The target is the protein component of ribonuclease P from Candidatus Yanofskybacteria, possibly just one domain of it. The binder is a nanobody, numbered sequentially along its chain.

Target sequence: MALSKQYRLKKDREFKSVFKNGKAFEANFLFIRIKPNGLKVSRFGIAAPSKIFKKAAARNAVKRTVTEALMADMDRIMPGYDVVVGFRKPPVEGSLIKNELLGILKKTKLI

Starting nanobody: DVQLVESGGGLVQPGGSLRLSCAASESILRLYPMAWYRQGPGEQRELVAVINPAGLTAYADSVKGRFTISRDNAKNMVYLLMSNLRPEDTAVYYCNRIFREPWGQGTQVTVSS

The two are predicted to dock like this:
């Protein structure tokens, strides 16, 4: 399942701006970067680098898992931020992604 | 399901203050970000202020420093304290979760001399 269009960072320059200029928070295998967006709906981009996920299928699978977790709790997530969710290293199991994502969102008070 | 009743609007002079109230029919809403929106004539409804369960707040640039959102979970209430009001703040004000149906009737705020 893909993010609804309104919740996606649409342009490459917007993604890069958040990645470069956003405030960074790290967890075990995930990080997020957060940049205020003037109280619009929050938008998300997902960084699953090919250096970490060599097969395209693996990259798409972890992106889908992050997307599903965000969509499940979208109405609880604080609006007004552009967010990049990224991987620092591969998760031990794909099943850990949702819990770590919720944990970092809670730690940053976005949830 | 969930009913939202806005109140506290009225006619006020520029520079004046108003406190809007939002009564929610369900205590479950304390688990969600709650927001105030406004809609001027012929305009789209816009997000003005938000407060989440952790107490984090955010404001549109046009109201920052003048408006304060707060909530009282024991009473299922959300408030918007508006100070130093300007004619461009004239709108129907609504409270809700983040862009969810249904909407309440809203409360009219008119800033005019």
């Amino acid at each position: 399942m893909a993010l609804s269009k309104q919740y996606r960072l649409k342009k490459d320059r917007e993604f890069k701006s958040v990645f470069k200029n956003g405030k960074a928070f790290e967890a075990n295998f995930l990080f997020i970067r957060i940049k205020p967006n003037g109280l619009k709906v929050s938008r998300f981009g997902i960084a699953a680098p090919s250096k970490i996920f060599k097969k395209a299928a693996a990259r798409n699978a972890v992106k889908r898992t992050v997307t599903e977790a965000l969509m499940a709790d979208m109405d609880r997530i604080m609006p007004g931020y552009d967010v990049v969710v990224g991987f620092r290293k591969p998760p031990v199991e794909g099943s850990l992604i949702k819990n770590e994502l919720l944990g970092i969102l809670k730690k940053t008070k976005l949830i | 399901d969930v009913q939202l009743v806005e109140s506290g609007g009225g006619l006020v002079q520029p520079g004046g203050s108003l406190r809007l109230s939002c009564a929610a029919s369900e205590s479950i809403l304390r688990l969600y970000p709650m927001a105030w929106y406004r809609q001027g004539p012929g305009e789209q409804r816009e997000l003005v202020a938000v407060i989440n369960p952790a107490g984090l707040t955010a404001y549109a640039d046009s109201v920052k420093g003048r408006f304060t959102i707060s909530r009282d979970n024991a009473k299922n209430m959300v408030y918007l304290l508006m100070s130093n009001l300007r004619p461009e703040d004239t709108a129907v004000y609504y409270c809700n979760r983040i862009f969810r149906e249904p909407w309440g009737q809203g409360t009219q705020v008119t800033v005019s001399s």

The target's site comprises helix residues D75 and R76, strand residue Y81, and loop residues L39, K40, I77 through G80, and K109 through I111. Every structure here is predicted, and every outcome is computed from those structures rather than measured. The starting nanobody is the first lead.

## Round 1: P33->W

The binder's P33, in CDR1, rests against the target's R76. With P33->W, predicted affinity falls sharply. The model finds no reliable docking arrangement, so new contacts cannot be read. A bulky indole probably overfills the space of a compact proline, and the loop also loses a backbone restraint.

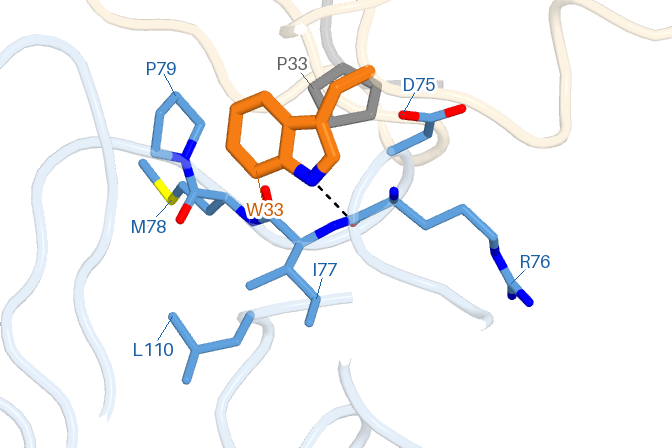
P33->W near target R76 and M78, with the old side chain gray, the new one orange and target residues blue. Only one of the repeated predictions is pictured each time, with dashes for its possible hydrogen bonds; the text goes by what most predictions agree on, which may be fewer bonds.

## Round 2: Y32->E and Y59->W

Consider Y32->E with Y59->W. The binder's Y32, in CDR1, lies against target D75 and R76, while Y59, in CDR2, only grazes target L39. The pair badly hurts predicted binding and leaves no trustworthy pose. Replacing a ring with a negative charge beside D75 could be costly, but the tryptophan may share the blame.

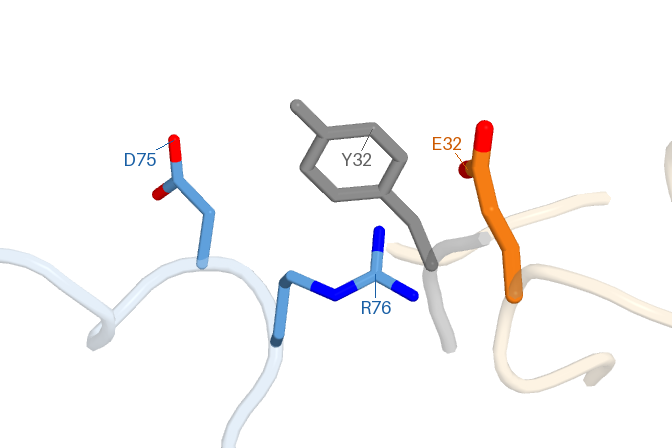
Y32->E beside target D75 and R76.

## Round 3: I98->V

The binder's I98, in CDR3, touches target P79. Following I98->V, the target is predicted to be bound about as well as by the current lead, which stays. Valine still reaches P79, so the extra carbon of isoleucine seems dispensable.

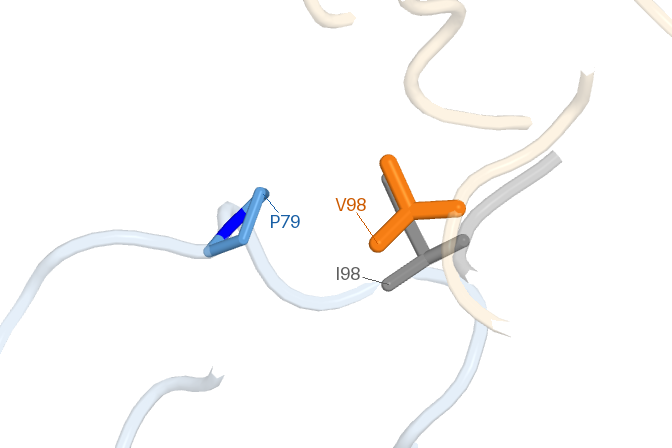
I98->V beside target P79.

## Round 4: N52->D and L56->V

In the binder's CDR2, N52 sits against target M78 and hydrogen-bonds to the backbone of target K109, while L56 touches both residues. For this binder, N52->D with L56->V greatly hinders predicted binding. No dependable pose emerges. Aspartate lacks asparagine's hydrogen-bond donor and valine has less reach than leucine, so either could be responsible.

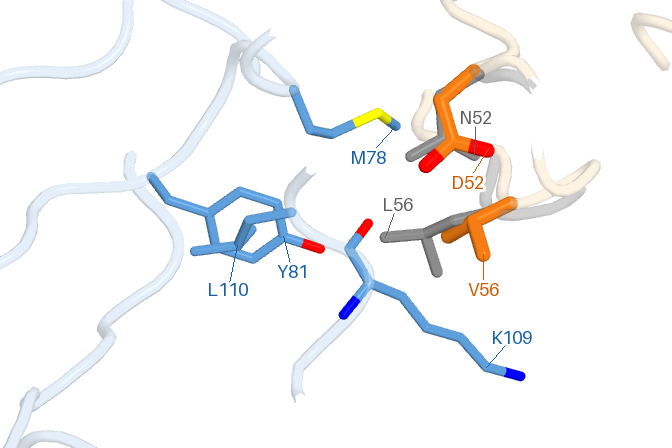
N52->D and L56->V laid onto the earlier design's pose, near target M78 and K109.

## Round 5: L31->T

The binder's L31, in CDR1, makes only glancing contact with target R76. With L31->T, affinity is expected to increase, and this variant becomes the current lead. Threonine settles against R76, perhaps because a small polar side chain suits that charged neighbor better than leucine does.

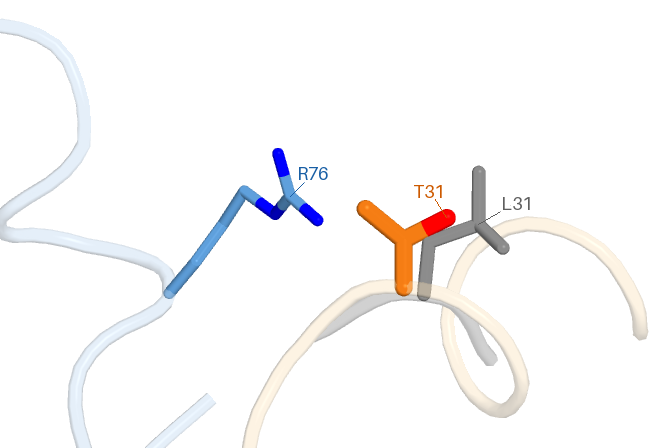
L31->T beside target R76.

## Round 6: V50->M and T57->Y

Next come V50->M and T57->Y, both in CDR2. The binder's V50 lies against target M78 and P79, and T57 just brushes M78. Together the changes severely hurt predicted binding. Both new residues keep the old contacts, but the binder's framework L47 loses target L39. Added bulk at either position may shift the binder's seating.

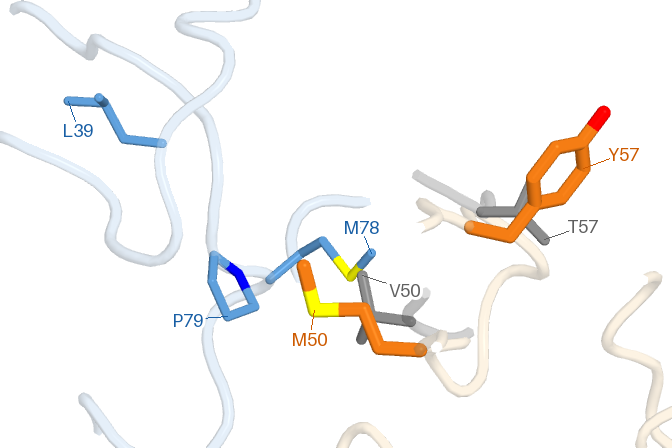
V50->M and T57->Y near target L39, M78 and P79.

## Round 7: Y32->N

In the current lead, Y32 covers target D75 and R76. Following Y32->N, the target is predicted to be bound less well. Asparagine only skims R76, although the binder's R100 gains contact with D75. A short amide apparently cannot replace the broad face of a ring.

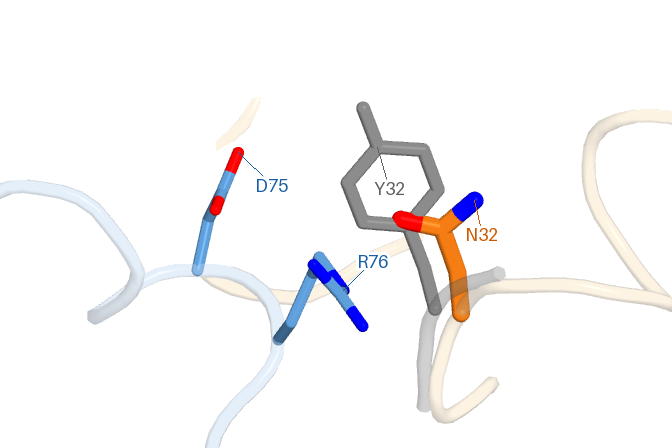
Y32->N beside target D75 and R76.

## Round 8: L56->M and F99->N

The binder's L56 touches target M78 and K109. F99, in CDR3, met target V41 in the starting design but now has no stable partner. For this binder, L56->M with F99->N is predicted to be roughly neutral, so neither is kept. Methionine retains leucine's contacts and adds target Y81, while N99 stays clear of the target. Position 56 seems to tolerate another long nonpolar chain.

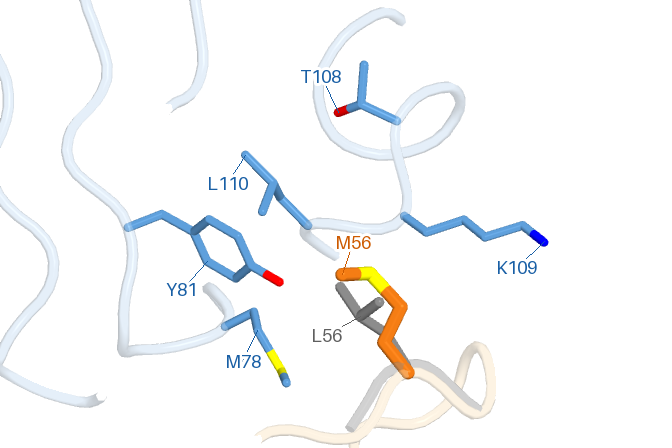
L56->M near target M78, Y81 and K109.

## Round 9: Y32->K

The binder's Y32 still spans target D75 and R76. With Y32->K, affinity will probably decrease. Lysine lies against D75 and forms a salt bridge with it, but gives up R76. As with asparagine, losing a ring that covers both residues seems to outweigh what is gained.

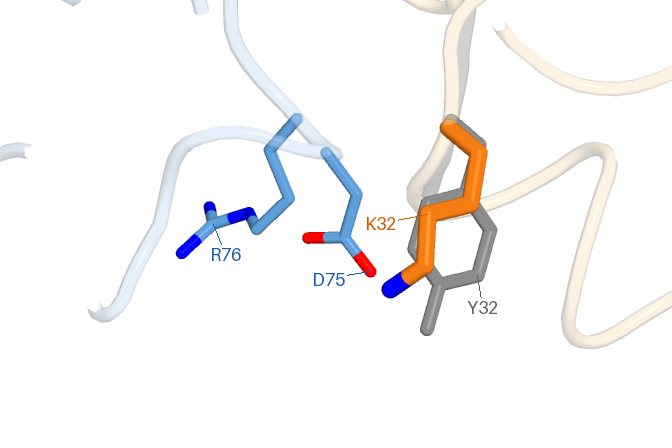
Y32->K beside target D75 and R76.

## Round 10: A58->L and F99->N

Take A58->L with F99->N. The binder's A58, in CDR2, scarcely reaches target L39 and M78, and F99 has no lasting contact. The pair helps predicted binding, and both changes enter the current lead.

L58 rests on target P79, while N99 remains unengaged. The binder's L47 moves from target L39 to K40, and I98 lets go of P79. Leucine's nonpolar contact is a plausible source of the gain, but neither change is tested alone.

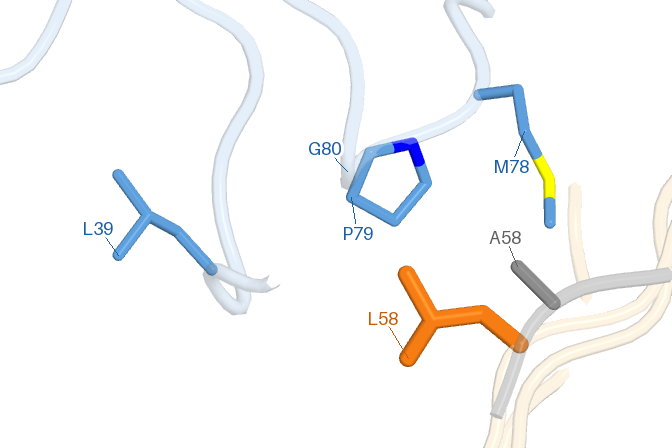
A58->L near target L39, M78 and P79.

## Round 11: L29->Y

The binder's L29, in CDR1, has no persistent contact with the target. Following L29->Y, predicted binding matches that of the current lead, and the change is dropped. Tyrosine also stays off the target. Nearby, the binder's T31 trades its packing against target R76 for a hydrogen bond, and Y32 gains one to R76 too, with no evident net benefit.

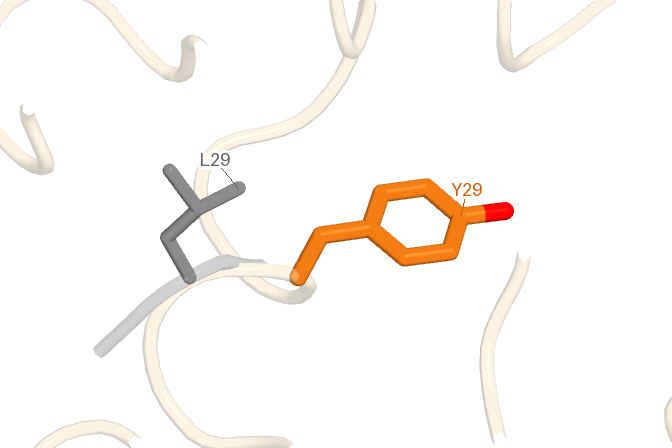
L29->Y, with no target residue close enough to be drawn.

## Round 12: L56->E and R100->H

The binder's L56 lies against target M78 and K109, and R100, in CDR3, now forms a salt bridge with target D75. For this binder, L56->E with R100->H hinders predicted binding. Glutamate keeps K109 but loses M78, and histidine has no regular contact. The binder's R97 takes over the D75 bridge and I98 regains target P79. Losing nonpolar cover on M78 may explain the decline, though the loss of R100 could contribute.

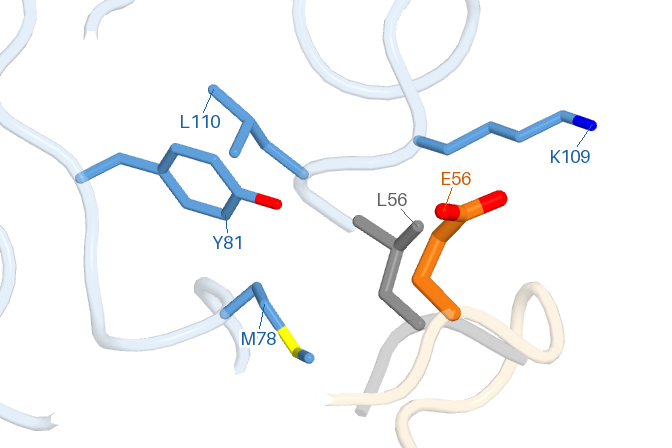
L56->E near target M78 and K109.

## Round 13: L58->F

The binder's L58 rests on target P79. With L58->F, affinity is expected to drop steeply. The ring instead meets target L39, K40 and G80, and the binder's E46 gains a salt bridge with K40. However, T31 loses target R76 and L56 loses target K109, suggesting that the rigid ring levers the binder out of position.

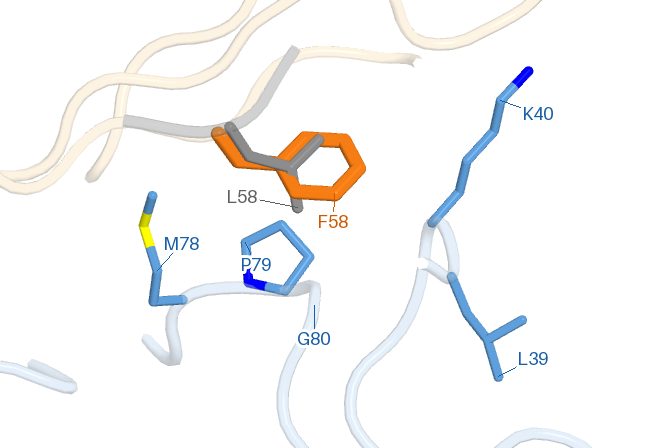
L58->F near target L39, K40, P79 and G80.

## Round 14: M34->L

Consider M34->L in CDR1, where the binder's methionine makes no sustained target contact. The change helps predicted binding and joins the current lead. Leucine does not engage the target either, but the binder's R97 gains a salt bridge with target D75. The effect is presumably indirect, perhaps through packing inside the nanobody.

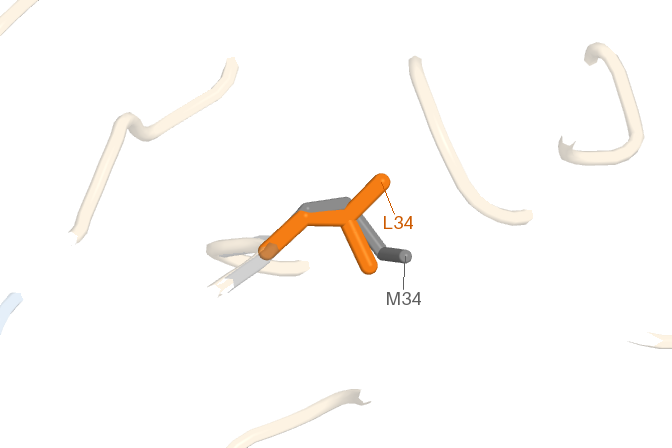
M34->L, with no target residue close enough to be drawn.

## Round 15: L58->Y

The binder's L58 now only brushes target L39, M78, P79 and G80. Following L58->Y, the target is predicted to be bound far less well than by the current lead. Tyrosine presses on L39, K40, P79 and G80 and hydrogen-bonds to the L39 backbone. The contacts alone do not explain the loss, but as with phenylalanine, the ring may be too bulky.

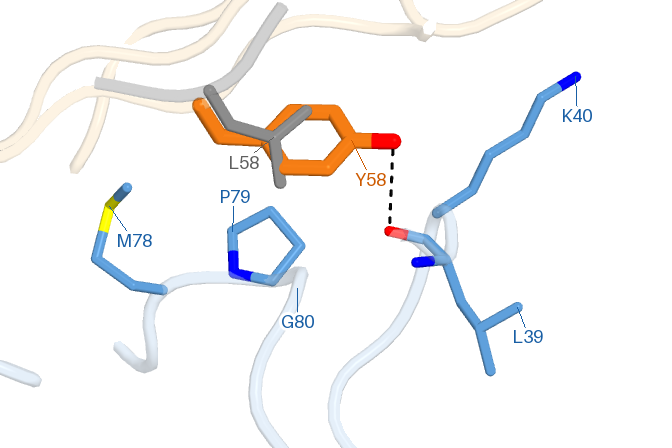
L58->Y near target L39, K40, P79 and G80.

## Round 16: L58->R

The binder's L58 again starts in light contact with target L39 and M78 through G80. For this binder, L58->R hinders predicted binding, though less than the rings do. Arginine lies along target M78 and Y81 and hydrogen-bonds to the G80 backbone, while the binder's P33 and I98 gain target P79. It too may be oversized, with flexibility softening the penalty.

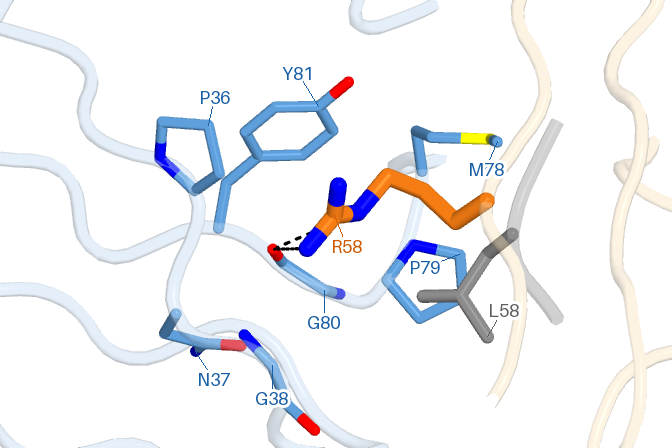
L58->R near target M78, G80 and Y81.

The best design is the lead from round 14, carrying L31->T, M34->L, A58->L and F99->N. Its modelled interface is confident, and it is predicted to bind far better than the starting nanobody.

Final sequence: DVQLVESGGGLVQPGGSLRLSCAASESILRTYPLAWYRQGPGEQRELVAVINPAGLTLYADSVKGRFTISRDNAKNMVYLLMSNLRPEDTAVYYCNRINREPWGQGTQVTVSS

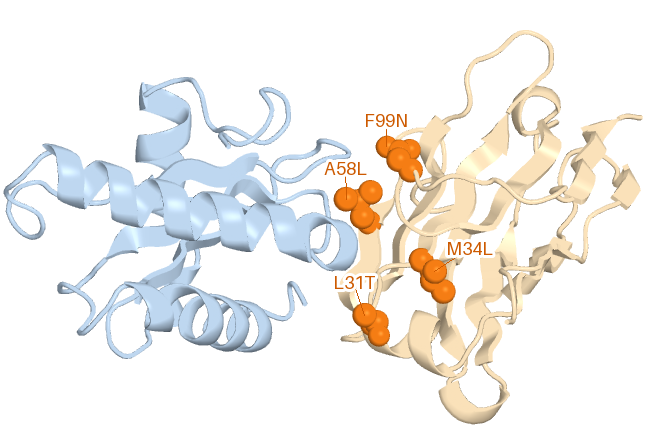
The final complex, with the target pale blue, the binder pale orange and side chains that differ from the start as orange spheres.

Against the target's D75 and R76, the predictions favor a small polar threonine at binder position 31, tyrosine at 32 and compact proline at 33. The best design also bridges D75 with R97 and has leucine at 34, away from the interface.

Around the target's M78, P79 and K109, they favor keeping nonpolar V50 and L56 and the backbone hydrogen bond from N52, although these positions are tested only in paired changes. The binder's A54 also touches K109, and L47 meets target K40. Leucine suits position 58, while 29, 98 and probably 99 tolerate the changes tried.

The predictions argue against tryptophan at 33, asparagine or lysine at 32, and arginine or especially aromatic rings at 58. Acidic residues at 32, 52 and 56 and added bulk at 50, 57 and 59 are suspect, but none is isolated. An extra hydrogen bond or salt bridge does not by itself bring better predicted binding, and fit appears to matter more.